Engineer: The target is a C-terminal sensor domain from a betaproteobacterial protein, annotated as an Adenylyl/Guanylyl and SMODS sensor.

Target sequence: MPKGFNRLPHMHRPKWREATNSKLTINLNAQLYSEQYGQLIRSTKTLEPCSPGYWLRFNATSKVGSPFPDTYKVMWRVTNTDVAAKNANALRGEFYNSHDPWVRWERLSYRGVHMVEAFLIRRSDKVLLGESDPFYVVIE

Our 69-residue starting minibinder: MEIINGFDLDAPDREFNPDLDTEAAKEYKRRAKRAARTLLKYSSHLSFEELEPEIESIMRAGVKAAEAQ

In silico complex, binder last:
């Protein structure tokens, strides 16, 4: 595949203008829950296998683990890949808002490998300041 | 060993280095390979050409996670 395309055909490209300076680091932290806003089970790491039926709470932080100032906003790209989601008309690759400041909740529904990315945007001029590394969600 | 269209999931990206090839590194490499197999298993509507960059990204994520230990 030529360089410059989205890695997967259904992934949306960021539409924000990129900053010309060095990009900010964004860390993603994930915690496994029994249900949205429910019981915390444990922290999870990228590539860790999880079962369907649980929830992950993602929290985006600075390099040092602190929240970003309210002058910024995080947008989340959530990408799934599995044929079951495609057949159910639930294949995702779009950008989503946070559920709470710097937090996105995701239900673990379809077996496969899915990806969560955080995009940090300055509210005043809609400039993209940084992107997290992909967090890989493995549902088995 | 899993090789698909010439991609060797077990290929090292560097020479053995005991400071970097720790037990944690071995675990993250195993997790990345398992994730790549799971991706292939459940993404049958996508060609390998469409999936290959994602497999490479998964394998790099395993290396990066291991090196952060």
């Amino acid at each position: 595949m030529p360089k410059g395309f989205n890695r997967l055909p259904h992934m949306h490209r960021p539409k924000w203008r990129e900053a010309t300076n060095s990009k900010l680091t964004i860390n993603l932290n994930a915690q496994l829950y029994s249900e949205q806003y429910g019981q915390l089970i444990r922290s999870t790491k990228t590539l860790e296998p999880c079962s369907p039926g649980y929830w992950l709470r993602f929290n985006a932080t600075s390099k040092v683990g602190s929240p970003f100032p309210d002058t910024y906003k995080v947008m989340w790209r959530v990408t799934n890949t599995d044929v079951a989601a495609k057949n159910a008309n639930a294949l995702r690759g779009e950008f989503y808002n946070s559920h709470d400041p710097w937090v996105r909740w995701e239900r673990l529904s379809y077996r496969g490998v899915h990806m969560v990315e955080a995009f940090l945007i300055r509210r005043s001029d809609k400039v993209l300041l940084g992107e997290s590394d992909p967090f890989y969600v493995v549902i088995e | 060993m899993e090789i698909i269209n010439g991609f060797d999931l077990d290929a090292p990206d560097r020479e053995f280095n005991p400071d970097l090839d720790t037990e944690a590194a071995k675990e993250y490499k195993r997790r990345a390979k398992r994730a790549a197999r799971t991706l292939l298993k459940y993404s049958s509507h996508l060609s390998f050409e469409e999936l290959e960059p994602e497999i490479e990204s998964i394998m790099r994520a395993g290396v990066k996670a291991a090196e952060a230990q």

What is the site like?

Analyst: It is a patch of target strands, including V113, Y136 and V138, bordered by loops carrying R7, P49, T81 and E140. The binder covers it with helices 2 and 3 and the loop between them. All structures and outcomes here are computed, with each effect judged from a modelled interface rather than measured.

Engineer: What does S57G do in the binder's helix 3?

Analyst: It ranks worse, so the starting design remains the incumbent. Serine hydrogen-bonds to target R7 and Y136, whereas glycine only grazes Y136. Binder S43 also loses a hydrogen bond to target T81. Losing the hydroxyl plausibly matters in this setting.

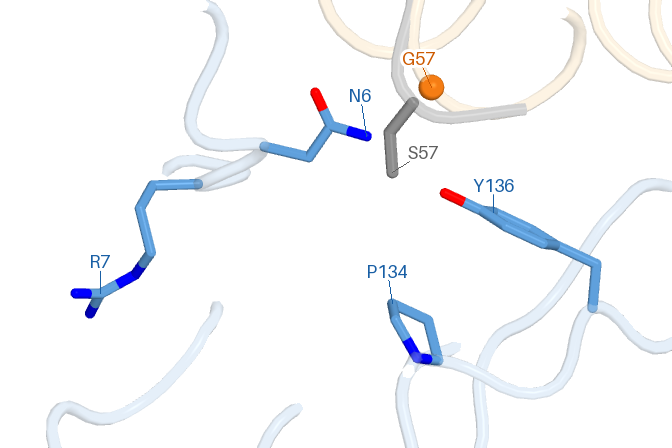
S57G beside target R7 and Y136, with the old side chain gray, the new one orange and target residues blue. Throughout, dashed lines are the polar contacts of just the one model drawn; the description keeps to bonds found in a majority of the models.

Engineer: What about Y42A/S57P, in helices 2 and 3?

Analyst: Predicted binding is greatly reduced, and no reliable complex emerges. Y42 normally lies against target R111 and G112 while its backbone hydrogen-bonds to that of V83. Alanine removes the ring, and proline removes the hydroxyl of S57 and can distort a helix. Either could be responsible.

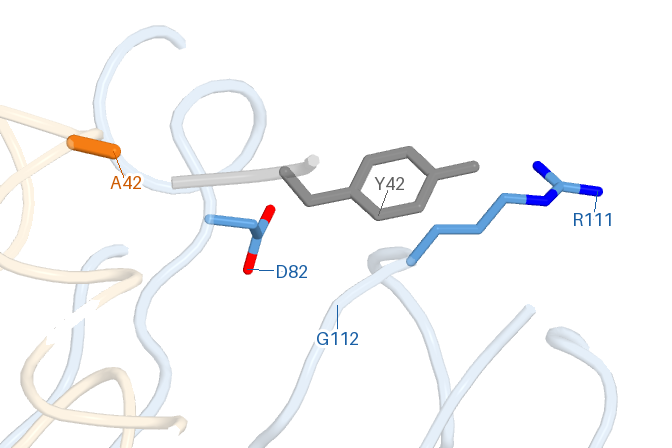
Y42A overlaid on the earlier pose, near target D82, R111 and G112.

Engineer: And L39F/A61Y, also one in each helix?

Analyst: This variant ranks worse. F39 keeps leucine's contacts with target T81 and V113, and Y61 reaches beyond Y136 to D133 and P134. Binder E54 loses its hydrogen bond to Y136. The added bulk may disturb the fit, though neither change is isolated.

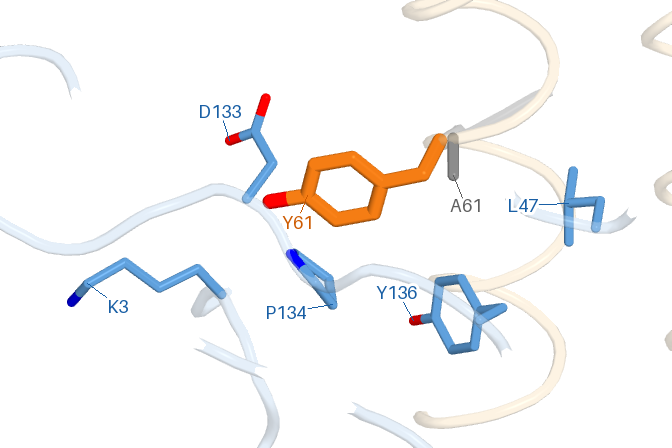
A61Y near target D133, P134 and Y136.

Engineer: How does L39W fare with E49T in helix 3?

Analyst: Predicted binding is reduced. Tryptophan adds a hydrogen bond to target T81 and reaches M115 and Y136, while binder position 49 makes no lasting contact either way. The E54 bond to Y136 disappears again. More contact need not mean a better fit, although E49T may share the blame.

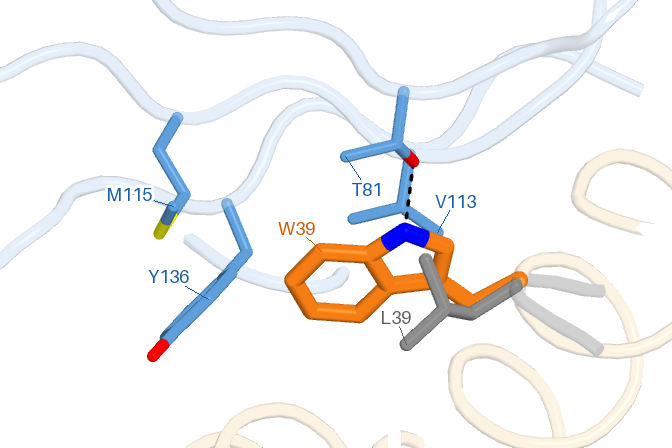
L39W among target T81, V113, M115 and Y136.

Engineer: What happens with L46F in the connecting loop?

Analyst: The ranking is about the same, and we keep leucine. It only brushes target L8 and T81, whereas phenylalanine rests against P9, H10 and T81. There seems to be room for a ring, but no reward for it.

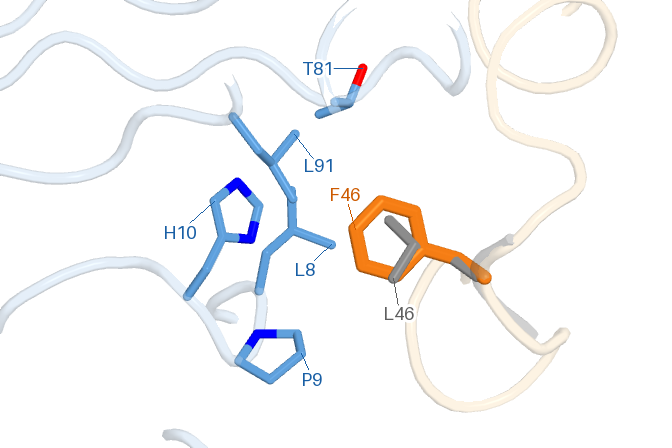
L46F near target L8, P9, H10 and T81.

Engineer: And E54L in helix 3?

Analyst: Predicted binding is improved, making this the incumbent. Glutamate forms a salt bridge with target R7 and a hydrogen bond with Y136. Leucine gives up both and settles against M115. Burying a charge is costly, so a nonpolar side chain probably suits this spot better. Evidently the E54 bond to Y136 is dispensable.

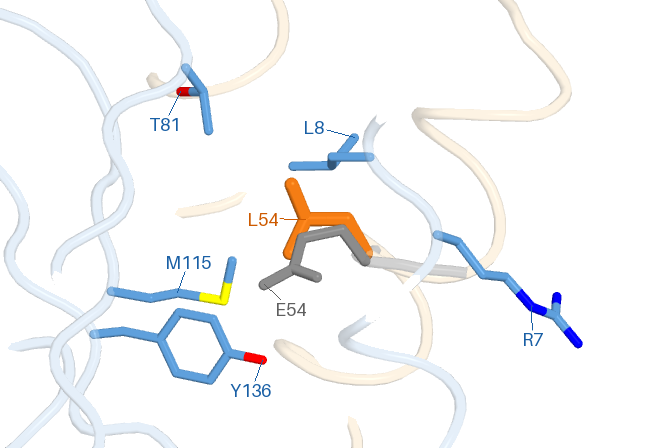
E54L near target R7, M115 and Y136.

Engineer: On that background, what does R34M/G62A do in helices 2 and 3?

Analyst: It leaves predicted binding essentially unchanged and is not kept. R34 lies against target P49 and forms a salt bridge with E140, while methionine just skims E140. Position 62 grazes target L47 either way. The salt bridge looks expendable, unless alanine offsets its loss.

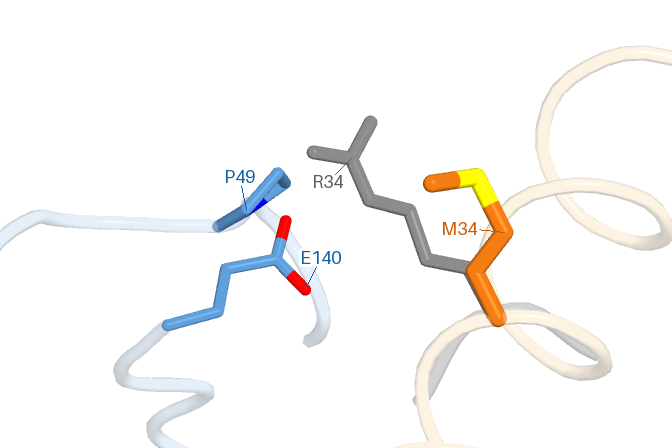
R34M beside target P49 and E140.

Engineer: What about R31H/A32V in helix 2?

Analyst: That ranks far worse, and the binder shifts position. R31 has only light contact with target K45, L47 and E48, and A32 with L47. Neither replacement keeps a steady contact. Such faint interactions hardly explain the drop, though valine's weaker preference for helices might contribute.

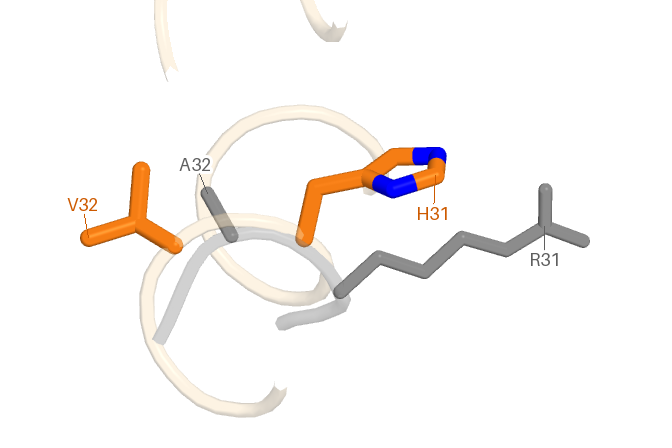
R31H/A32V, with the old binder overlaid on the new pose and no target residue close enough to draw.

Engineer: And R34Y/L39R, in the same helix?

Analyst: Predicted binding falls sharply, with no dependable placement of the binder. In the incumbent, R34 meets target P49 and E140, and L39 sits against V113. Arginine at 39 would bring charge to a nonpolar contact, but this pair alone cannot assign the cause.

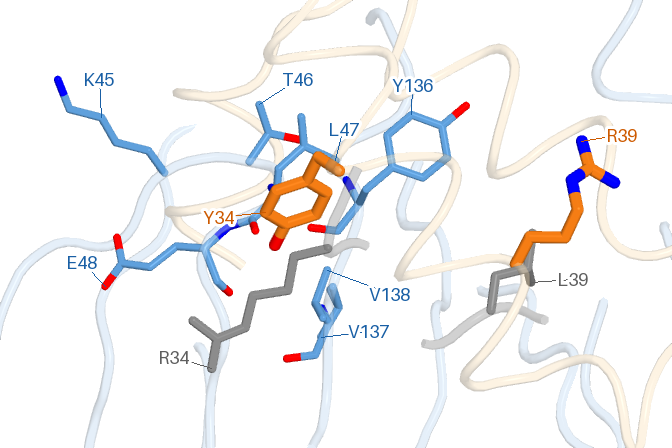
R34Y/L39R overlaid on the earlier pose, near target L47, Y136 and V138.

Engineer: What does R34Y do alone?

Analyst: It ranks about level with the incumbent, which stays. Tyrosine keeps the contact with target P49, adds V138 and replaces the E140 salt bridge with a hydrogen bond. Binder K41 gains its own salt bridge to E140. This points to L39R as the problem in the previous pair, alone or in combination.

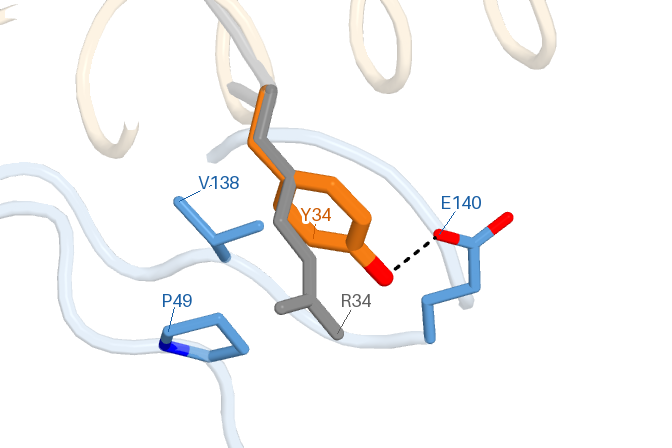
R34Y among target P49, V138 and E140.

Engineer: How about P53G/S57G in helix 3?

Analyst: The pair ranks better and becomes the incumbent, retaining L54. P53 has no lasting target contact, while G53 lightly meets N6. G57 gives up serine's contact with target F5 and its hydrogen bond to Y136, and binder L54 gains contact with target L8.

Engineer: How does that square with S57G alone?

Analyst: The context differs. With L54 present, S57 already lacks its bond to target R7, so it may have less to lose. Removing proline may also let the helix settle differently. The gain belongs to the pair on this background.

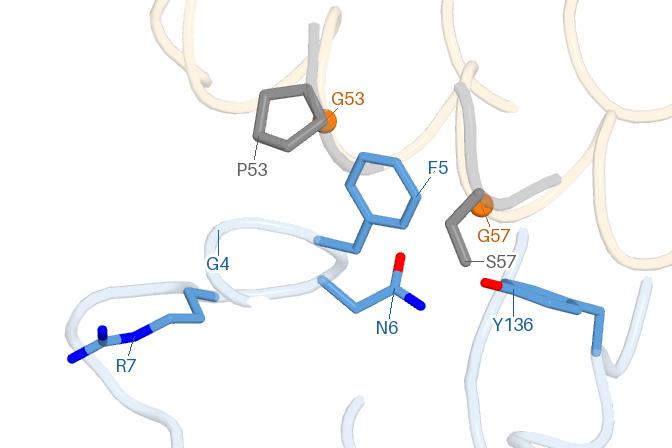
P53G/S57G near target F5, N6, R7 and Y136.

Engineer: What comes of S44P in the loop with A65Q in helix 3?

Analyst: Predicted binding holds about steady, so neither is adopted. Proline adds a contact with target V83 that serine lacks. Glutamine brushes target K45 and T46, where alanine brushes only T46. These look like peripheral contacts of little consequence.

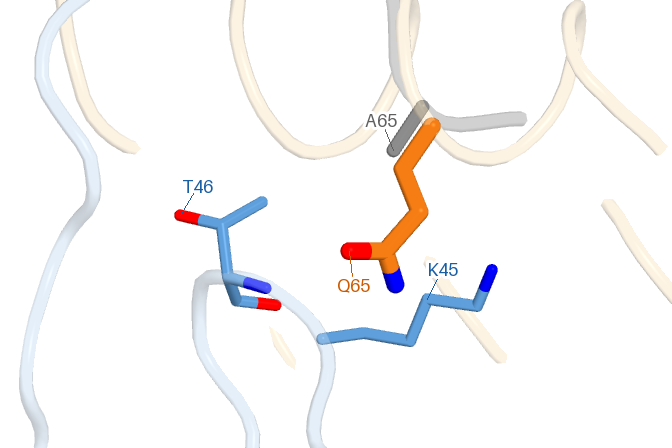
A65Q beside target K45 and T46.

Engineer: And Y28W in helix 2?

Analyst: There is no real difference in rank, and tyrosine stays. It skims target K45 and T46, while the larger tryptophan lies against K45 and L47. This edge apparently accepts either ring.

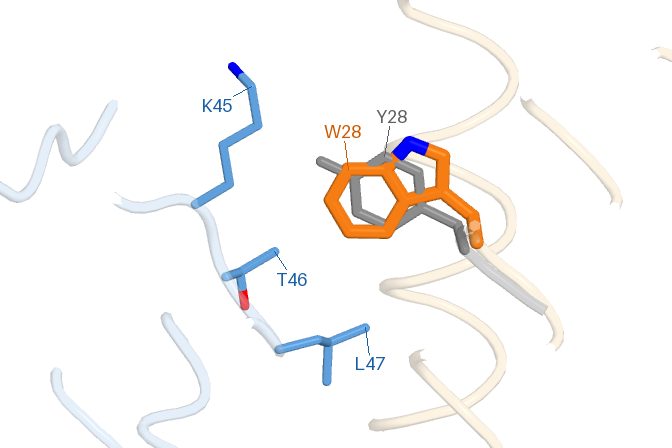
Y28W beside target K45, T46 and L47.

Engineer: What about R34N/E50T, in helices 2 and 3?

Analyst: This one ranks far worse. Position 34 trades target P49 and E140 for L47, and position 50 trades L8 for T81. Binder T38 loses its hydrogen bond to E140, consistent with a displaced binder. The methionine and tyrosine variants manage without the R34 salt bridge, so asparagine's shortness or E50T is a likelier cause.

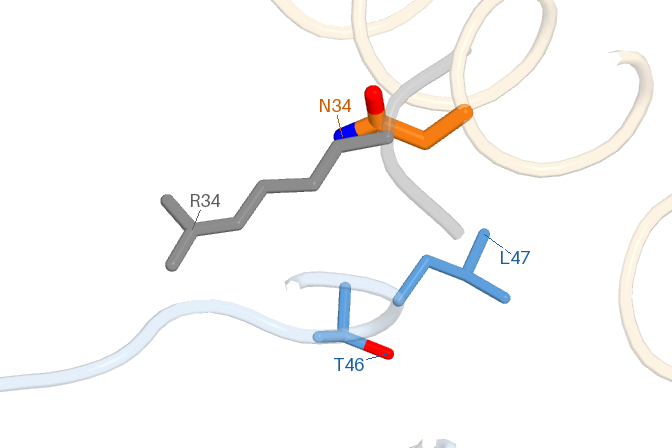
R34N near target T46 and L47, with the old binder overlaid on the new pose.

Engineer: And A35I/I58L, again one in each helix?

Analyst: Predicted binding is much reduced, and the docking becomes uncertain. A35 sits just within reach of target L47, V113 and V138, while I58 nestles against L47, V113 and Y136. Isoleucine may overfill the space at 35, or leucine may have the wrong shape at 58, despite both being hydrophobic.

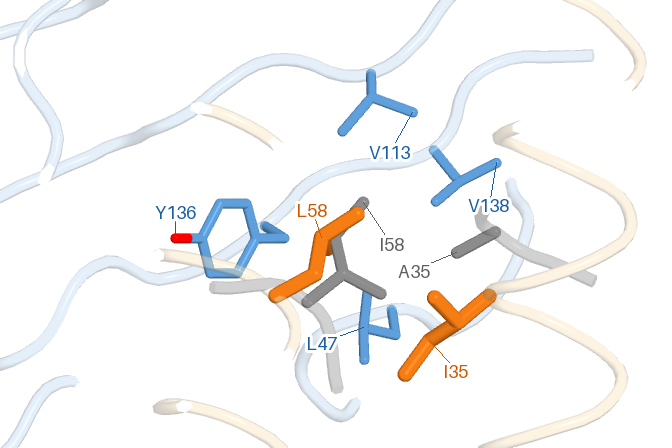
A35I/I58L near target L47, V113, Y136 and V138.

Engineer: What does L46R do in the loop?

Analyst: It ranks far worse, without a trustworthy binding arrangement. In the incumbent, leucine rests against target L8. Since phenylalanine is tolerated on the starting design, charge seems a likelier problem than size.

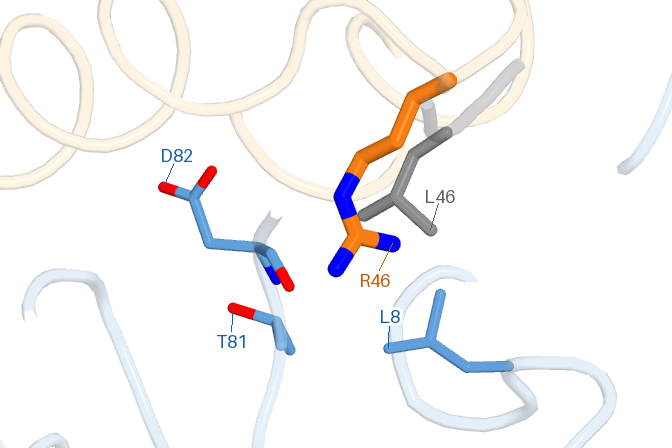
L46R near target L8, T81 and D82.

Engineer: And S43Y in the same loop?

Analyst: Predicted binding drops steeply. Serine hydrogen-bonds to both the backbone and side chain of target T81, whereas tyrosine holds no steady contact. Binder Y42 also loses its backbone bond to V83. The ring probably cannot fit where the small hydroxyl holds the loop close.

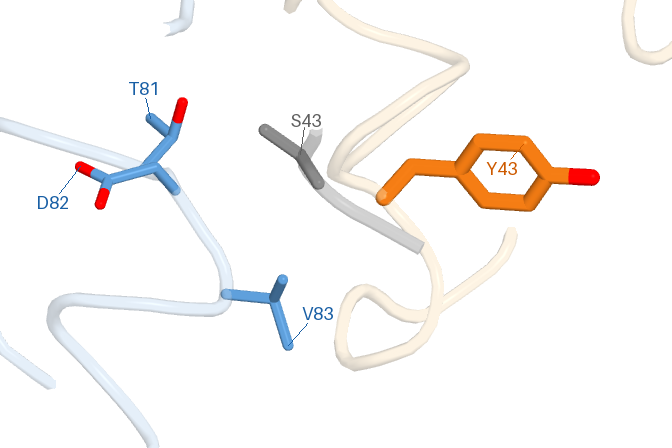
S43Y beside target T81, D82 and V83.

Engineer: How does Y28Q/I58K fare, in helices 2 and 3?

Analyst: It ranks far worse and yields no convincing complex. Glutamine removes a ring from the edge near target K45 and T46. Lysine would put a charge where I58 meets L47, V113 and Y136. That makes I58K the stronger suspect, though it is not tested alone.

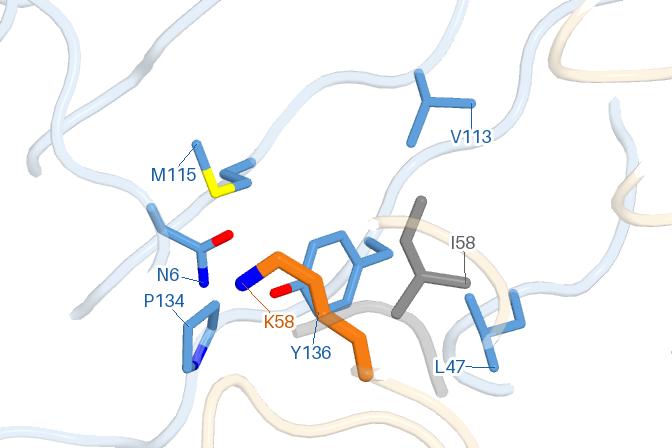
I58K overlaid on the earlier pose, near target L47, V113 and Y136.

Engineer: Which design is best overall?

Analyst: The one carrying P53G/E54L/S57G. It ranks far better than the start, and its interface is predicted with confidence.

Final sequence: MEIINGFDLDAPDREFNPDLDTEAAKEYKRRAKRAARTLLKYSSHLSFEELEGLIEGIMRAGVKAAEAQ

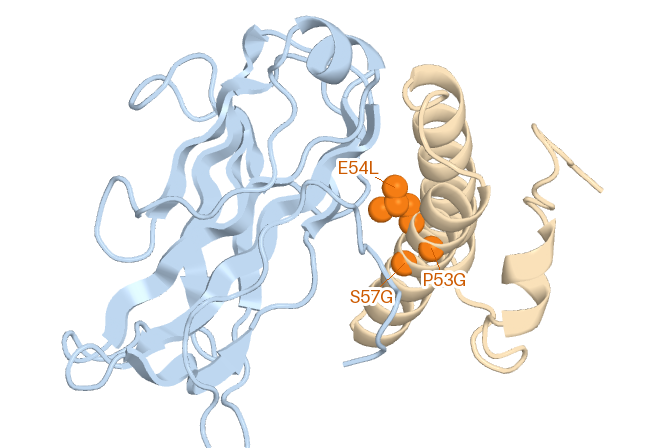
The final complex, with the target pale blue, the binder pale orange and the changed side chains as orange spheres.

Engineer: So what does this target want from a binder?

Analyst: The predictions favor a fitted nonpolar center: binder L39 against target V113, I58 against L47, V113 and Y136, L46 against L8, and L54 against N6, L8 and M115. Small residues accompany them, with alanine at 35 and 61 and, alongside L54, glycines at 53 and 57.

Polar contacts surround that center in the model. Binder S43 and H45 hydrogen-bond to target T81, Y42 pairs with the V83 backbone, T38 hydrogen-bonds to E140, and K64 forms a salt bridge with D133. Position 43 appears to need a small polar side chain, while 34 accepts arginine, tyrosine or methionine.

The predictions argue against arginine at 46 and a bulky ring at 43. With less certainty, since these changes come in pairs, they also disfavor charge at 39 or 58, extra bulk at 35, 39 or 61, and disturbing R31, A32 or Y42. Adding contacts around the rim brings no predicted gain.